Designing a nanobody against an ECF sigma factor

The target is an RNA polymerase sigma-70 factor of the ECF subfamily, from unclassified Oscillospiraceae, or possibly one domain of it.

Target sequence: MEYVNQYADDVLRLCVYYLGGIEDAKEAFLQVFSEAARKGNPKRTTLFSIVRNVCVADVFPDDNEEELFKYYFGLNDREISEILGKRVLVGA

Starting nanobody, numbered sequentially rather than by an antibody scheme: DVQLQESGGGLVQAGGSLRLSCAASGSIRNFLFLGWWRQAPGKEREFVARIDFLGKTKLADSVKGRFTISIDSAENTLALQMNRLKPEDTAVYYCFAIDDREYWGQGTQVTVSS

Here is the predicted structure of the unmutated complex.
Amino acid sequence: MEYVNQYADDVLRLCVYYLGGIEDAKEAFLQVFSEAARKGNPKRTTLFSIVRNVCVADVFPDDNEEELFKYYFGLNDREISEILGKRVLVGA
Amino acid sequence: DVQLQESGGGLVQAGGSLRLSCAASGSIRNFLFLGWWRQAPGKEREFVARIDFLGKTKLADSVKGRFTISIDSAENTLALQMNRLKPEDTAVYYCFAIDDREYWGQGTQVTVSS
């Protein structure tokens, strides 16, 4: 699975961010890729959406999440909006 | 591979202060979390303090108001300022860093005498 090798480190890092430790993050990591297998060849943004659902299913953390995506993971505004389900406004 | 090296430990009288430093072989700003754990003789390792990529900190209740965690970007070091030290603070102090792996220093001894 090429996408697993390509994105495994990023997925684990995001799980660590939400869960605060490597042991809980490893459990979530396995669940993320189990769910991703149902979606064929998912993009990084799709994987990050799955991480959010696995790690914070009932409560959205509204801390610095967008800043983390932008400055730690290097995502652009379209990618962030795709993960969060927001629409990018044209001309902004 | 990242290597962490603590410094600043030593012997201090109760009520005194120490400043621990942790140097990284790579950029210290690349980690999701940086922090300190400690282990007293015969006890399990316990959390002391951490700081995340965005500068948000957490301290153990036992050290709140006495310890401060910070990053020195100019020196590329993580620091722990320890004030009003107690004999119960006696331990080996470990620097840690985490992203998709855990990295640990070898530890520095802090001894607080009565």
């Amino acid at each position: 699975m090429e996408y697993v090798n390509q994105y495994a480190d990023d997925v684990l890092r995001l799980c660590v961010y939400y869960l605060g430790g490597i042991e809980d993050a490893k459990e979530a990591f396995l669940q993320v890729f189990s769910e991703a297998a149902r979606k064929g060849n998912p993009k990084r943004t799709t994987l990050f959406s799955i991480v959010r659902n696995v790690c914070v299913a009932d409560v959205f953390p509204d801390d610095n999440e967008e800043e983390l995506f932008k400055y730690y993971f290097g995502l652009n505004d379209r990618e962030i909006s795709e993960i969060l389900g927001k629409r990018v406004l044209v001309g902004a | 591979d990242v290597q962490l090296q603590e410094s600043g430990g030593g012997l201090v009288q109760a009520g005194g202060s120490l400043r621990l430093s942790c140097a990284a072989s790579g950029s210290i700003r690349n980690f999701l979390f940086l922090g300190w754990w400690r282990q007293a003789p015969g006890k399990e390792r316990e959390f002391v303090a951490r700081i995340d990529f965005l500068g948000k900190t957490k301290l153990a209740d036992s050290v709140k108001g006495r310890f401060t965690i910070s990053i020195d970007s100019a020196e590329n070091t993580l620091a722990l300022q320890m004030n009003r030290l107690k004999p119960e603070d006696t331990a080996v102090y470990y620097c840690f860093a985490i992203d998709d792996r855990e990295y640990w220093g070898q530890g520095t001894q802090v001894t607080v005498s009565s």

Every structure and binding outcome here comes from computation, and none has been measured.

1. What happens with D99→P/E102→Q in the nanobody's CDR3? The pair is expected to hurt badly. In the parent sequence, D99 only grazes the target's R13, V16 and Y72, while E102 rests against the target's I22. With the changes, the nanobody cannot be placed reliably. Two negative charges are gone and proline restricts the loop's backbone, but this design cannot tell us which change matters.

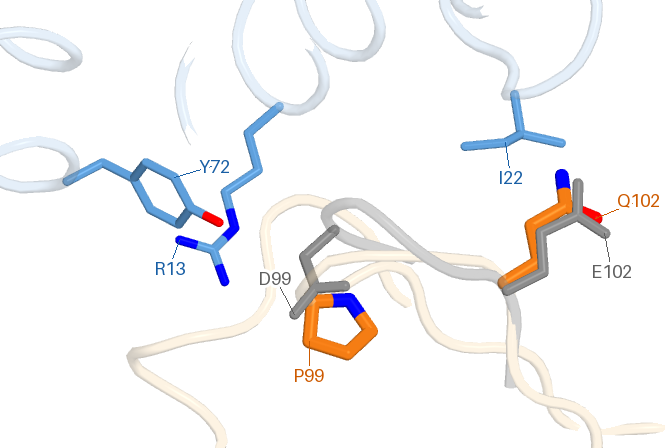
D99→P/E102→Q laid onto the parent's pose near target R13, I22 and Y72, with old side chains in gray, new ones in orange and target residues in blue. Here and below, any dashes link polar atoms that lie close in one sampled model; the text counts only contacts that most of the models share.

2. How does L32→F in CDR1 fare? It gives a much poorer predicted binder. The binder's L32 sits against R13, V16 and Y72, which come from two separate helical stretches of the target, and with phenylalanine no dependable binding mode emerges. Both side chains are hydrophobic, so the likely trouble is fitting a larger, flat ring into that space.

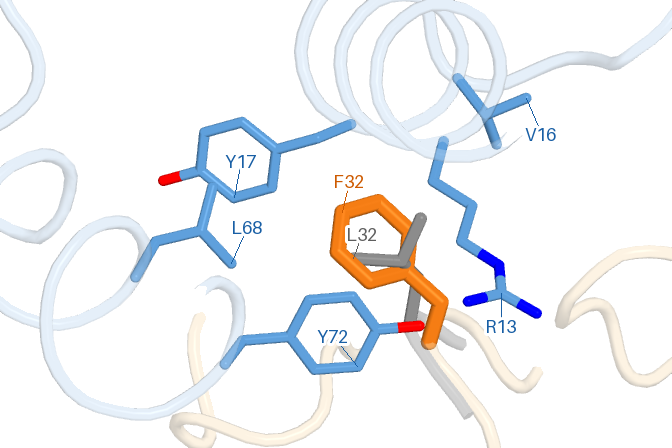
L32→F with target R13, V16, Y17, L68 and Y72.

3. What about L32→V/E102→S, in CDR1 and CDR3? This combination is computed to be strongly unfavorable. Both changes shorten a side chain that touches the target, L32 at R13, V16 and Y72, and E102 at I22. The resulting complex is uncertain. Valine may lack leucine's reach, though the serine could also contribute.

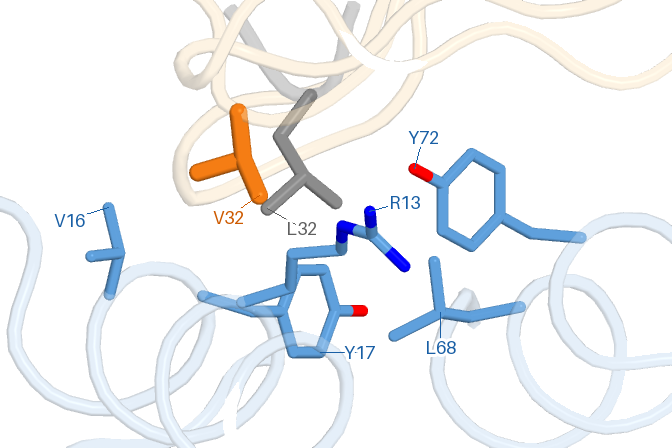
L32→V with target R13, V16, Y17, L68 and Y72.

4. Does L32→G/D99→Y help or hurt? It is expected to hurt a great deal. Glycine removes the side chain that lay against the target's R13, V16 and Y72, and tyrosine adds a large ring where D99 brushed those same residues. There is no trustworthy model of the new complex, and no sign that bulk added in one loop makes up for bulk lost from the other.

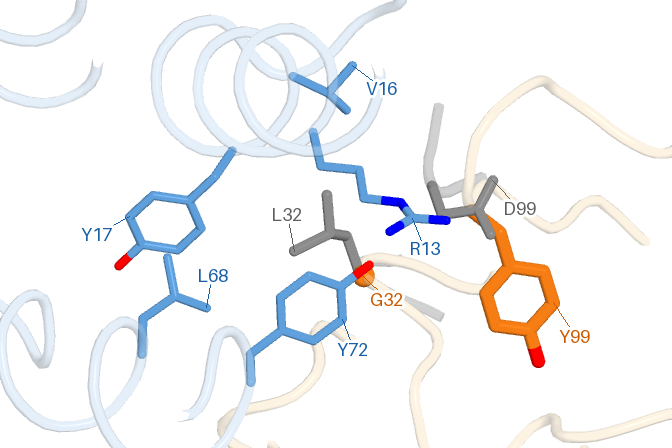
L32→G/D99→Y laid onto the parent's pose, with target R13, V16, Y17, L68 and Y72.

5. What do we get from L32→Y/K56→R, in CDR1 and CDR2? We get a far poorer predicted binder. The binder's K56 has no consistent contact with the target, and arginine keeps its charge. Tyrosine, meanwhile, puts a ring where leucine met the target's R13, V16 and Y72, and the nanobody no longer settles into a clear position. The phenylalanine result makes the ring the likelier cause, although the two changes are not separated.

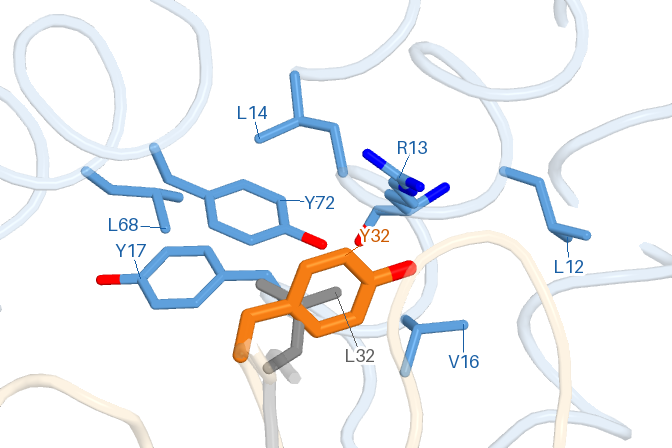
L32→Y with target L12, R13, L14, V16, Y17, L68 and Y72.

6. How does D99→Y do by itself? The change is computed to be very unfavorable, and the binding geometry becomes uncertain. The light contacts between D99 and the target's R13, V16 and Y72 do not explain so large an effect. Aspartate may support the shape of CDR3, or there may be no room for a ring. Either way, a residue that hardly meets the target is not necessarily free to change.

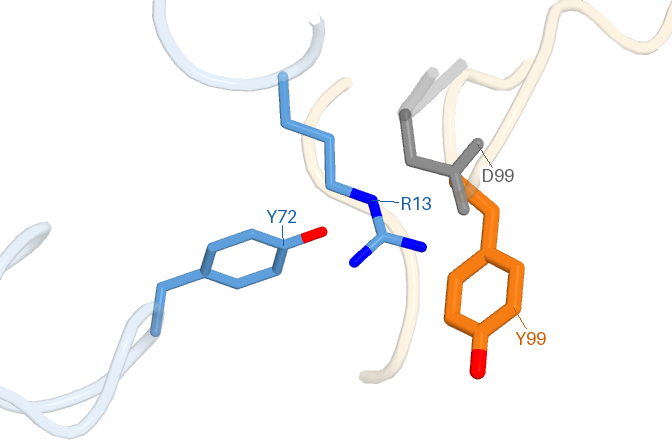
D99→Y with target R13 and Y72.

7. What is the effect of F53→H/D99→N, in CDR2 and CDR3? The pair is expected to hurt, though less severely than the changes above. The binder's F53 lies against the target's Y71 and Y72, an aromatic patch that plausibly suits phenylalanine better than the smaller, more polar histidine. Asparagine keeps roughly the shape of D99 but drops its charge. With no reliable new pose, the loss cannot be assigned to either.

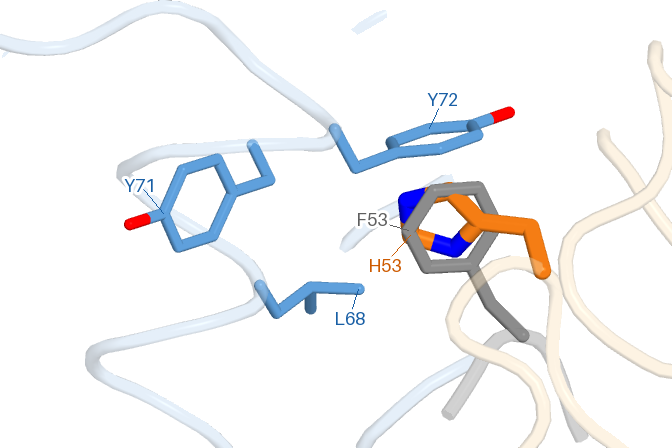
F53→H with target L68, Y71 and Y72.

8. Where does L54→Q in CDR2 leave the design? It leaves a poorer predicted binder. The binder's L54 leans on the target's N64 and E67, which might look like good hydrogen-bond partners for glutamine, yet no convincing complex forms in the prediction. Polar residues also have carbon atoms to pack against, and this spot may be better served by a nonpolar side chain.

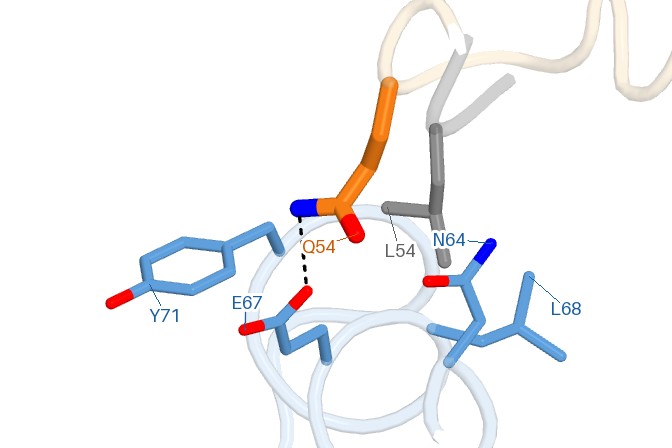
L54→Q with target N64, E67, L68 and Y71.

9. What does L32→S do in CDR1? It is computed to be highly unfavorable. Serine is small and polar, a poor substitute for leucine's hydrophobic contact with the target's R13, V16 and Y72, and the nanobody's placement becomes doubtful. Taken with the phenylalanine result, this suggests that position 32 needs both a greasy side chain and one of about leucine's size and shape.

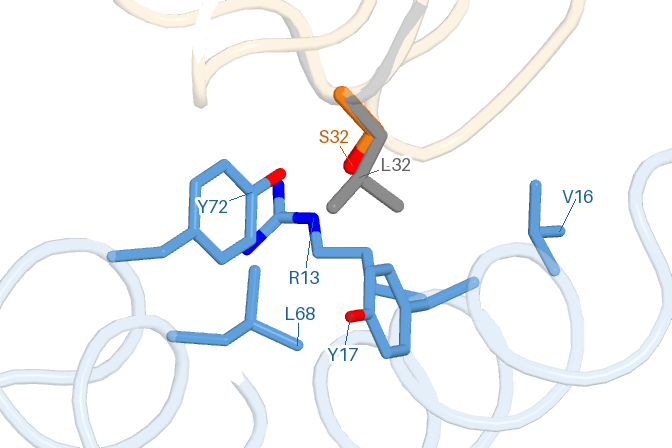
L32→S laid onto the parent's pose, with target R13, V16, Y17, L68 and Y72.

10. How do CDR1 and CDR2 respond to F33→M/L54→H? Together the changes are expected to hurt substantially. The binder's F33 rests on the target's Y17, and methionine swaps its rigid ring for a flexible chain. Histidine puts a polar ring where L54 met the target's N64 and E67. Either could be costly, and the predicted complex is too uncertain to distinguish them.

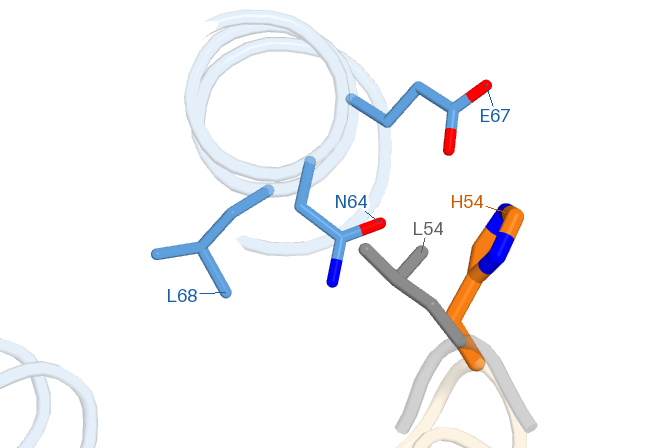
L54→H with target N64, E67 and L68.

11. What comes of L32→F/D100→W, in CDR1 and CDR3? The result is a much poorer predicted binder, without a well-defined pose. In the parent sequence, D100 touches the target's L12 and R13 and forms a salt bridge with R13, while also lying near the like charge of the target's D9. Tryptophan would remove that repulsion along with the salt bridge. Since L32→F is already very costly alone, we learn little about the tryptophan itself.

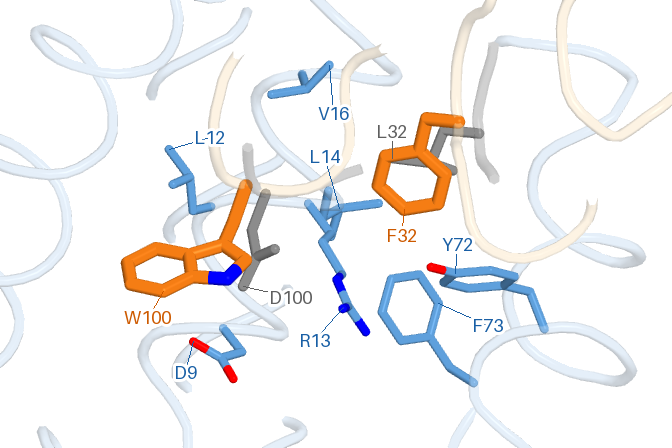
L32→F/D100→W with target D9, L12, R13, L14, V16, Y72 and F73.

12. What about the single CDR1 change F33→L? It is computed to be unfavorable. Leucine keeps the position hydrophobic, but the ring that lay against the target's Y17 is gone, and the binding mode is no longer clear. A broad aromatic face probably covers this surface better than a smaller, branched side chain.

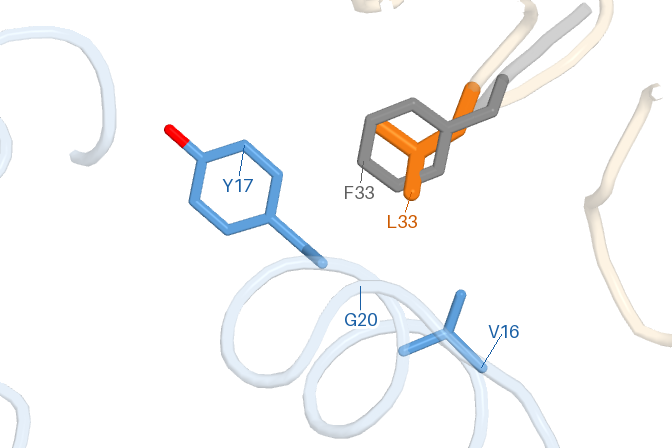
F33→L with target V16, Y17 and G20.

13. How does K56→V in CDR2 turn out? It is expected to make little difference. The lysine has no lasting contact with the target, and valine only skims the target's N64. Losing both length and charge at no clear cost suggests that position 56 lies at the edge of the interface. The parent sequence keeps its lysine.

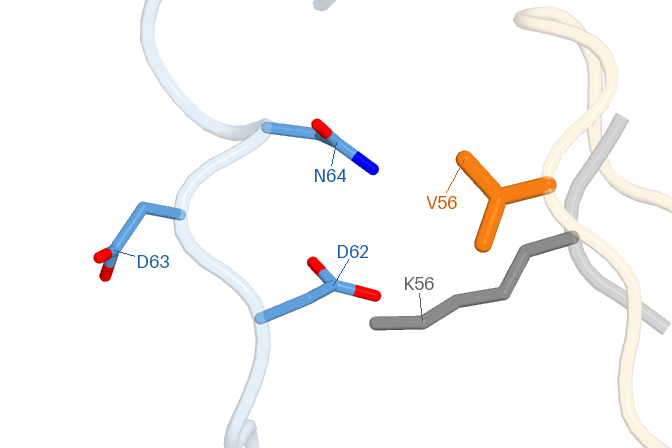
K56→V with target D62, D63 and N64.

14. What follows from I98→L in CDR3? This change is expected to help greatly, and the design becomes the new parent sequence. Isoleucine touches the target's V16, G21 and I22, whereas leucine keeps only V16. Elsewhere, the binder's L32 gains contact with the target's Y17. Isoleucine and leucine are the same size but branch at different carbons, so the new shape may let the neighboring loops seat better. That is an inference, as the contacts at position 98 alone do not explain the gain.

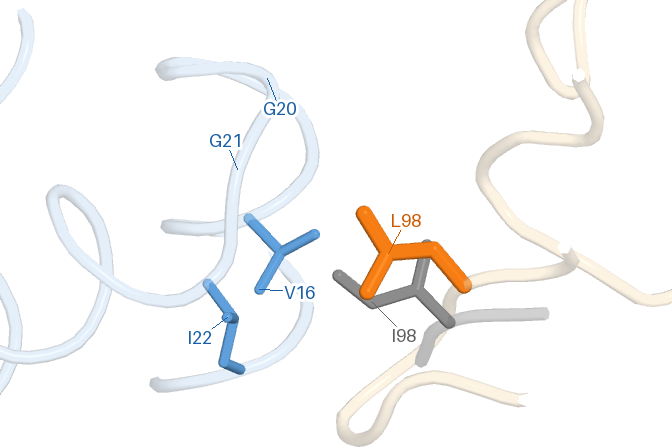
I98→L with target V16, G20, G21 and I22.

15. On this parent sequence, what does F33→D do in CDR1? The change is computed to be strongly unfavorable. The binder's F33 now covers the target's V16, Y17 and G20, and with aspartate the complex cannot be modelled with any assurance. A short, charged side chain would lose that packing and find no positive partner among those residues. As with leucine, the position appears to miss its ring.

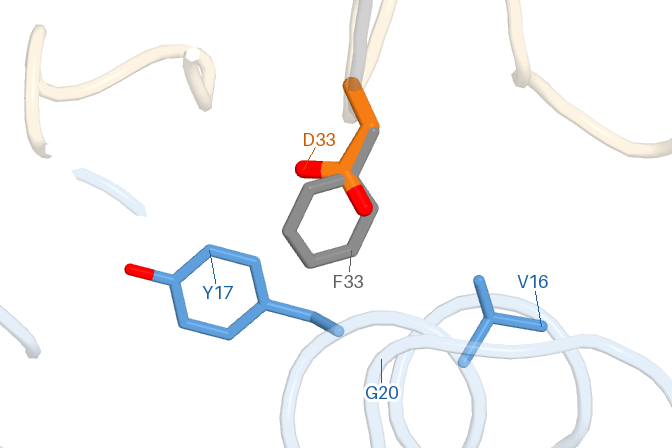
F33→D laid onto the parent's pose, with target V16, Y17 and G20.

16. How does D52→R/L54→A in CDR2 compare? It is a better predicted binder, and both changes join L98 in the parent sequence. The binder's D52 packs against the target's Y17 and hydrogen-bonds to it, while R52 keeps the packing and bonds to that tyrosine's backbone. Shrinking L54 to alanine cuts its target contacts from Y17, N64, E67 and L68 to E67 alone. In addition, the binder's F53 gains a backbone hydrogen bond to target Y17, and its L98 reaches target I22. Alanine may make room for the loop to settle around Y17, and arginine may suit the acidic surface nearby, but the gain belongs to the pair.

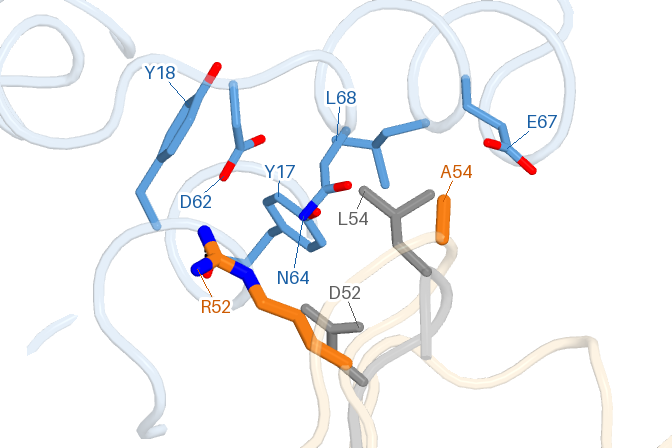
D52→R/L54→A with target Y17, Y18, D62, N64, E67 and L68.

17. What is the outcome of R52→L/D100→Y, in CDR2 and CDR3? These changes are expected to hurt sharply. Leucine cannot make R52's side-chain hydrogen bond to the backbone of the target's Y17, and tyrosine cannot form D100's salt bridge with the target's R13. No credible pose remains, even though the like-charge pairing with the target's D9 is removed. Two polar links go at once, so their separate worth is unknown.

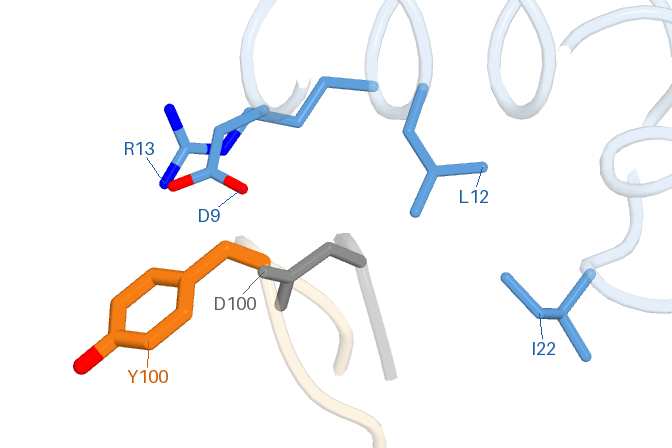
D100→Y with target D9, L12, R13 and I22.

18. Does G55→S in CDR2 make a difference? It is computed to be roughly neutral. Glycine lightly touches the target's N64, and serine adds an equally faint contact with the target's D62. There seems to be room for a small side chain but little for it to do, and the parent sequence retains glycine.

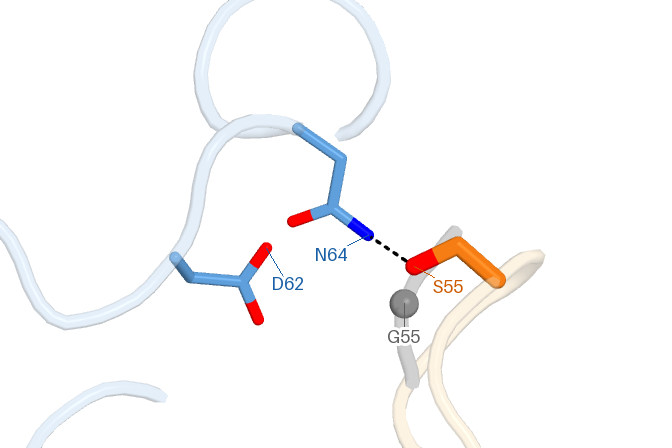
G55→S with target D62 and N64.

The best design overall comes from design 16 and carries D52→R/L54→A/I98→L. It is a far better predicted binder than the starting nanobody, and its interface is modelled with confidence.

Final sequence: DVQLQESGGGLVQAGGSLRLSCAASGSIRNFLFLGWWRQAPGKEREFVARIRFAGKTKLADSVKGRFTISIDSAENTLALQMNRLKPEDTAVYYCFALDDREYWGQGTQVTVSS

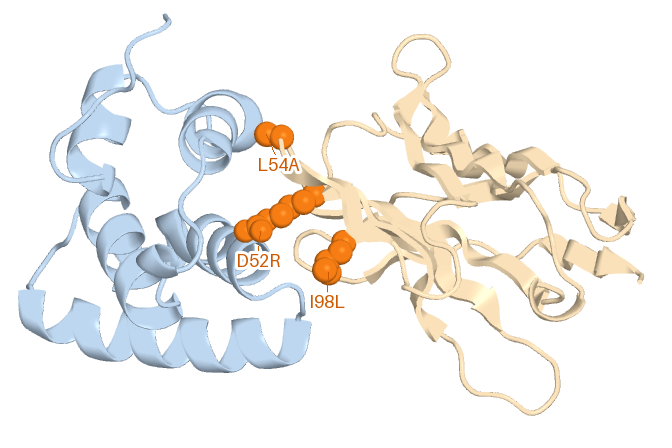
The whole final complex, with the target in pale blue, the nanobody in pale orange and the side chains that differ from the start as orange spheres.

So what does this target want from a binder? The predictions favor hydrophobic side chains of particular shapes around the target's V16 and Y17. In CDR1, that means leucine at 32, against target R13, V16, Y17 and Y72, and phenylalanine at 33, over target V16, Y17 and G20. In CDR3, leucine at 98, against target V16 and I22, is strongly preferred to isoleucine. In CDR2, phenylalanine at 53 meets target L68, Y71 and Y72, although its only replacement comes with another change.

The favored design also has a few polar links. Arginine at 52, paired with a small alanine at 54, hydrogen-bonds to the backbone of target Y17, and the binder's F53 makes a backbone hydrogen bond to the same tyrosine. Aspartate at 100 forms a salt bridge with target R13 despite the nearby D9, though it is never changed alone.

The predictions argue against an aromatic or small polar residue at binder position 32, losing the ring at 33, glutamine at 54, tyrosine in place of D99, and giving up R52 and D100 together. Binder positions 55 and 56 tolerate the changes tried there, but offer no predicted gain.